# Fitting a helical minibinder to a Lacibacter outer membrane protein

A loop phenylalanine, just past a pair of serines, stands out among the many small and polar residues of this binding site. It belongs to the target, a Lacibacter outer membrane protein with a beta-barrel domain. The binder is a 64-residue miniprotein that meets it with two helices. Every structure and outcome here is computed, and none comes from measurement.

Target sequence: MKAFIISGAFLFMAGSVLAQHSNVHVGLKGGLNISNIASSPNAGFDAKAGFHAGGLAHIHLNKQWAIQPEIMYSGQGAQSNDVKTRLHYVNVPVQLQYMFDRGFRIQTGPQLGMLAAANVQQGDVKTNVKSSFKTAELGWTIGASYVGESGLGVDARYNYGITNINDASSVNLYNRNVQVGVFYVFKHKY

Starting binder: SEEELKALKKQKKEMQKQQAKTMKELKKLEKKYGDKEIKKLVKETAHHFFFQNIQMNIKINQAQ

Each mutant is made from the running best binder and compared with it.

## 1. Mutant I60V

With I60V, in helix 2, computed binding goes up. Neither isoleucine nor the smaller valine keeps a lasting contact with the target. Binder Q16, on the other helix, gains a hydrogen bond to target N81, but nothing at position 60 itself explains the result. V60 is carried forward.

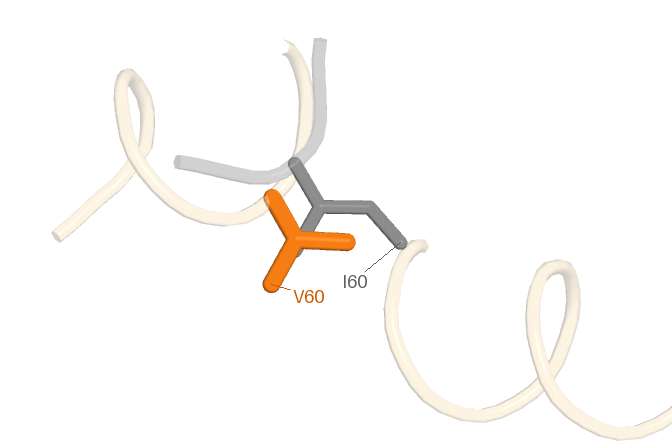
Binder mutation I60V, with the old side chain gray and the new one orange; target residues, blue in close-ups, are too distant to appear here. In every panel, a dashed line is a polar contact in that particular model; the text counts only contacts that most of the models share.

## 2. Mutant A46H

A46H, in helix 2, is expected to reduce affinity. Alanine rests on target T127, whereas histidine reaches target V120, V125 and T127 and hydrogen-bonds to Q122 and T127. Meanwhile, binder A20, M23 and K24 lose their respective contacts with target Q122, T127 and V125. The larger ring seems to gain its contacts at the expense of helix 1. A46 stays.

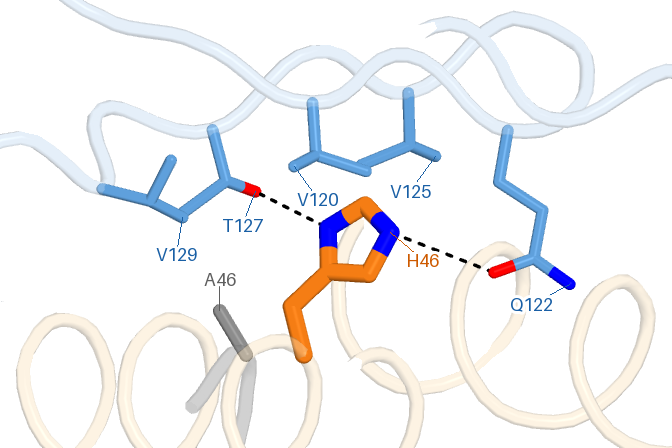
Binder mutation A46H with target V120, Q122, V125, T127 and V129.

## 3. Mutant I58Y

I58Y, late in helix 2, is predicted to destabilize the complex greatly. Isoleucine lies against target P41 and A43, while the tyrosine mutant cannot be placed reliably on the target. A long aromatic side chain with a polar tip may fit poorly against these small nonpolar loop residues. I58 is retained.

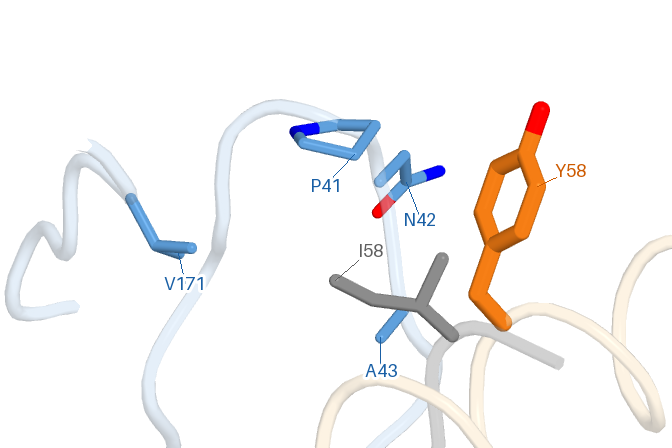
Binder mutation I58Y with target P41, N42, A43 and V171.

## 4. Mutant A46L

Computed binding goes down sharply with A46L. The original alanine touches target T127, but leucine yields no dependable model of the complex. Taken with the histidine result, this suggests that there is little room beside the target strand, whether the larger side chain is polar or hydrophobic. The running best keeps alanine.

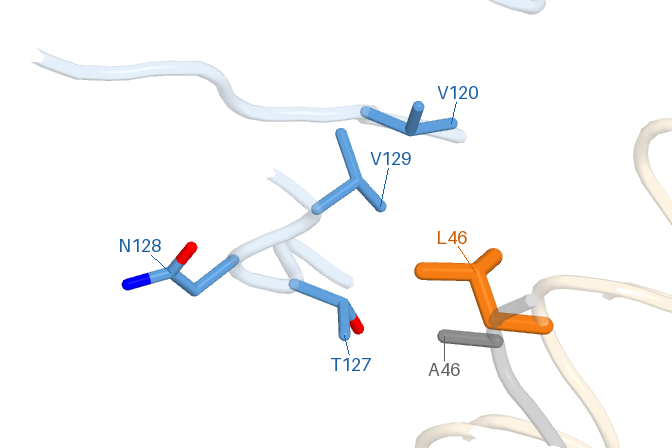
Binder mutation A46L with target V120, T127, N128 and V129.

## 5. Mutant K12Q

K12Q, in helix 1, is expected to enhance affinity. Lysine hydrogen-bonds to target S80, and glutamine bonds to the neighboring N81 instead. A neutral amide can both donate and accept hydrogen bonds, which may suit this polar loop. On helix 2, binder N57 gains contact with target F45, and binder N61 with target A43. Q12 joins the running best.

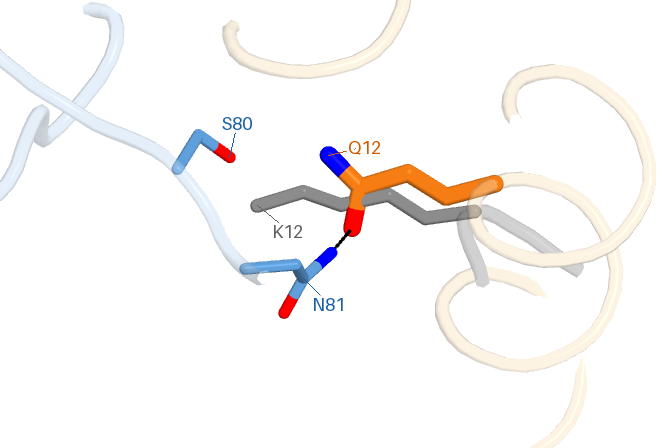
Binder mutation K12Q with target S80 and N81.

## 6. Mutant A20K and F51Q

Together, A20K in helix 1 and F51Q in helix 2 are predicted to stabilize the complex. Alanine only grazes target Q122 and V125, whereas the long lysine side chain lies against both. F51 has no persistent target contact in the running best, but glutamine hydrogen-bonds to target N166 and S170. Binder N61 also picks up contact with target G44.

Better packing, a better polar match or both could account for the gain, since neither mutation is tested alone. Both are carried forward.

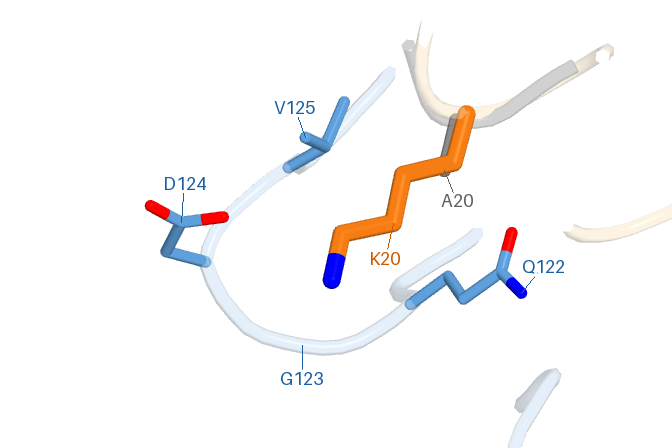
Binder mutation A20K with target Q122, G123, D124 and V125.

## 7. Mutant K27L

When helix 1 takes K27L, computed binding goes up. Lysine hydrogen-bonds to the backbone of target K126, while leucine merely brushes target V125, K126 and T127. Elsewhere, binder Q16 gains a hydrogen bond to target S80. Removing a positive charge near a target lysine may help, although the local contacts offer no clear explanation. L27 is kept.

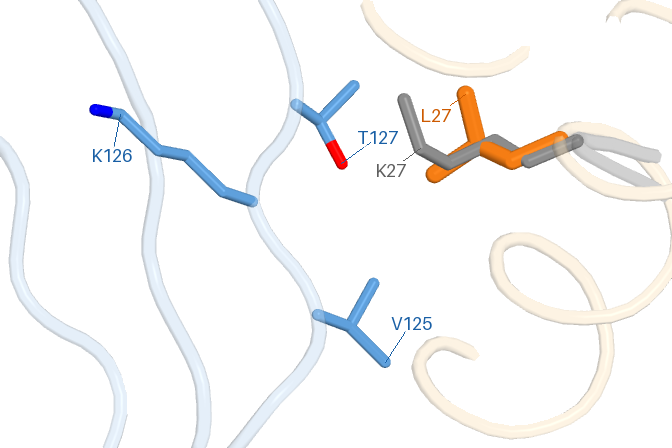
Binder mutation K27L with target V125, K126 and T127.

## 8. Mutant I58V and N61R

Pairing I58V with N61R, both in helix 2, is expected to reduce affinity. Valine, one carbon smaller than isoleucine, keeps contact with target P41 and A43 but loses V171. Arginine leans on target N42, giving up asparagine's hydrogen bond to that residue's backbone and its contact with target A43.

Binder F50 and Q51 gain packing against target V120 and A168, respectively, but helix 1 loses hydrogen bonds to target S80 and packing against N81. The predicted loss cannot be assigned to either mutation alone, and neither is kept.

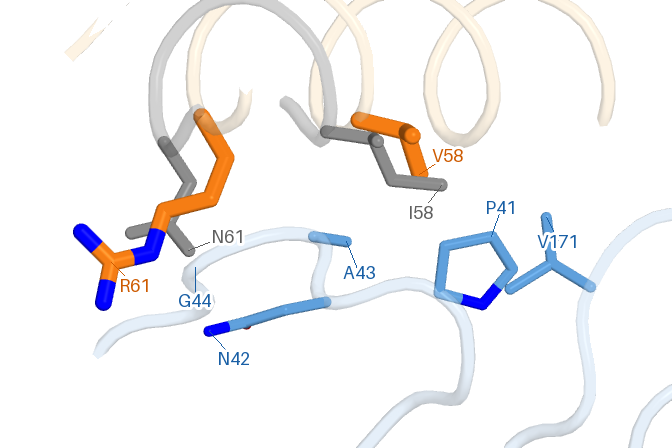
Binder mutations I58V and N61R with target P41, N42, A43, G44 and V171.

## 9. Mutant K43R

K43R, in helix 2, leaves computed binding essentially unchanged. Lysine and arginine both just skim target S131, so the exchange preserves the charge and adds no firm contact. K43 remains.

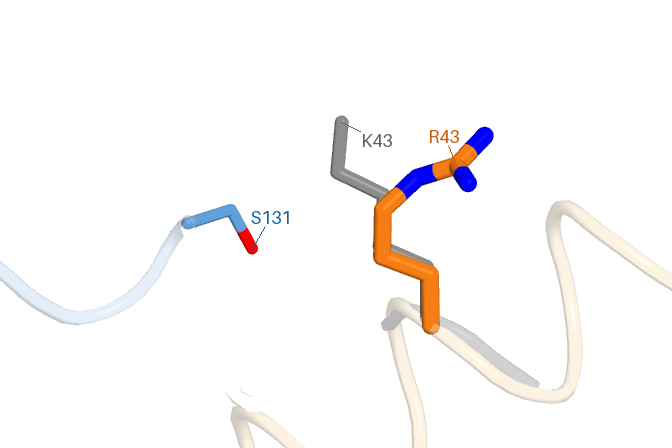
Binder mutation K43R with target S131.

## 10. Mutant F50Q

F50Q, in helix 2, is predicted to destabilize the complex severely. The phenylalanine ring sits against target S132, F133 and L173, whereas glutamine makes only glancing contact with target T85, V120, S132 and F133. Helix 1 also loses hydrogen bonds to target S80 and packing against N81. An amide is probably a poor substitute for a ring beside aromatic and aliphatic side chains. F50 stays.

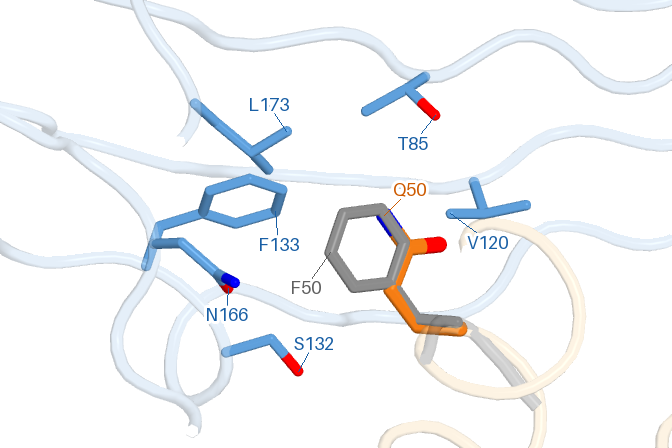
Binder mutation F50Q with target T85, V120, S132, F133, N166 and L173.

## 11. Mutant I58E

With I58E, computed binding goes down steeply. Isoleucine spans two target loops, touching P41 and A43 on one and V171 on the other. Glutamate retains only the V171 contact. The likely costs are lost packing and a charge partly removed from water against a nonpolar surface. The mutation is discarded.

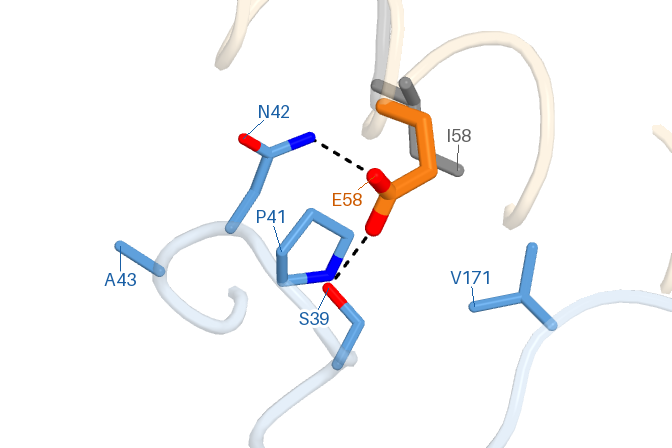
Binder mutation I58E with target S39, P41, N42, A43 and V171.

## 12. Mutant I54G

I54G, in helix 2, is expected to reduce affinity greatly. Isoleucine nestles against target V171 and L173, and with glycine no trustworthy bound arrangement emerges. Glycine removes the hydrophobic side chain and also tends to weaken helices, so either effect could contribute. I54 is retained.

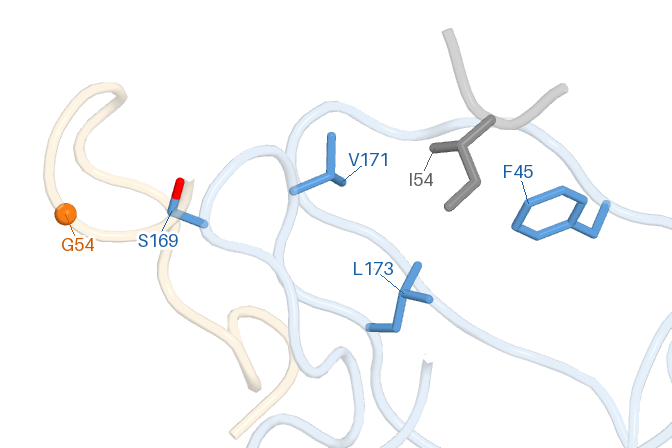
Binder mutation I54G, laid onto the earlier design's pose, with target F45, S169, V171 and L173.

## 13. Mutant K24E and I54Q

Combining K24E in helix 1 with I54Q in helix 2 is predicted to destabilize the complex strongly. K24 forms a salt bridge with target D124. Glutamate preserves the packing against target V125 but puts a negative charge beside that aspartate. At position 54, firm contact with target V171 and L173 gives way to faint contact with these and with target A43 and N166.

Binder Q16 and Q51 also lose their respective hydrogen bonds to target S80 and S170. Charge repulsion and lost hydrophobic packing are both plausible causes, and this mutant does not separate them. Neither mutation is carried forward.

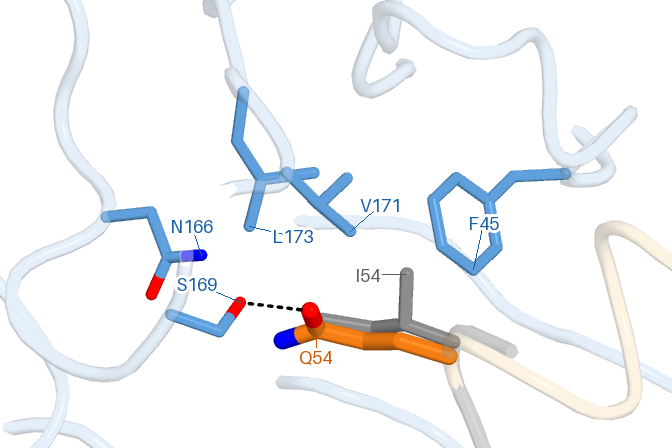
Binder mutation I54Q with target F45, N166, S169, V171 and L173.

## 14. Mutant K17R

Predicted affinity holds about steady with K17R, in helix 1. Either side chain scarcely reaches target Q122, which suggests a peripheral position where the two positive residues serve equally well. The running best keeps K17.

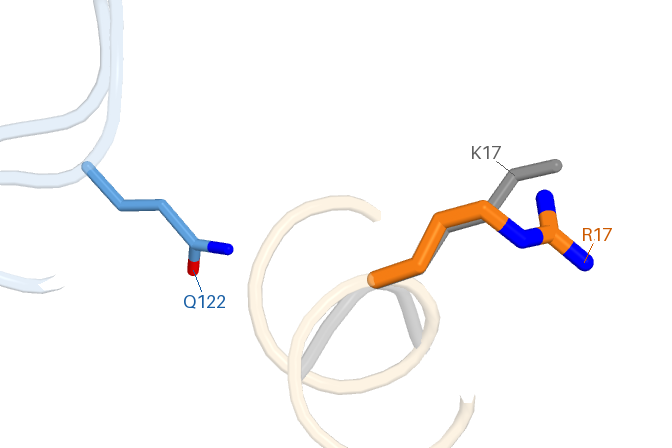
Binder mutation K17R with target Q122.

## 15. Mutant F50S

Computed binding goes down with F50S. Serine makes no lasting target contact, so the ring's packing against target S132, F133 and L173 disappears. Binder I54 also loses contact with target L173. As with glutamine, the missing hydrophobic surface is the likely cause, though the contacts do not establish why serine costs less. F50 stays.

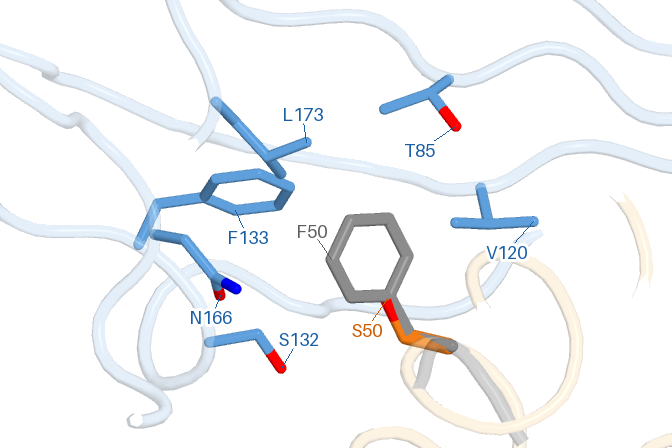
Binder mutation F50S with target T85, V120, S132, F133, N166 and L173.

## The final design and what the target favors

The best design overall carries K12Q, A20K, K27L, F51Q and I60V. Its computed binding is far better than that of the starting binder, and its interface is predicted with confidence.

Final binder: SEEELKALKKQQKEMQKQQKKTMKELLKLEKKYGDKEIKKLVKETAHHFFQQNIQMNIKVNQAQ

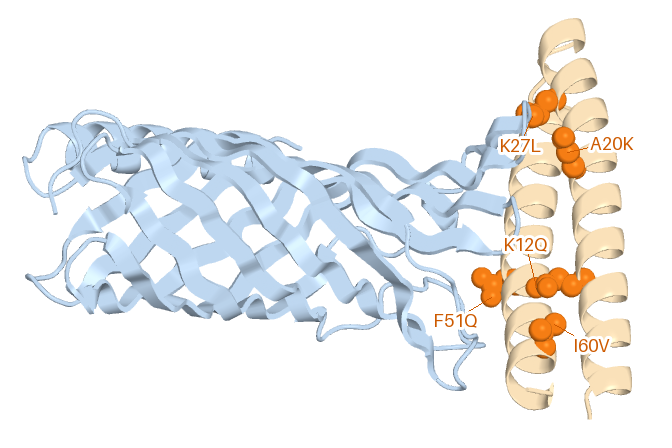
The whole final complex, with the target pale blue, the binder pale orange and the side chains that differ from the start as orange spheres.

The predictions favor a hydrophobic stripe along binder helix 2. Phenylalanine at 50 meets target S132, F133 and L173, isoleucine at 54 meets target V171 and L173, and isoleucine at 58 meets target P41, A43 and V171. At binder position 46, the small alanine fares better than either larger replacement.

Around this stripe, the models favor polar partners. Binder Q12 and Q16 hydrogen-bond to target S80 and N81, binder N61 bonds to the backbone of target N42, and binder K24 pairs with target D124. Binder K20 and Q51, supported only as a pair, add packing against target Q122 and V125 and hydrogen bonds to target N166 and S170. Binder L27 and V60 are also preferred, despite little or no direct contact.

The predictions argue against bulk at binder position 46, polar replacements for the ring at 50, glycine at 54, and tyrosine or a negative charge at 58. They also disfavor K24E combined with I54Q, and I58V combined with N61R.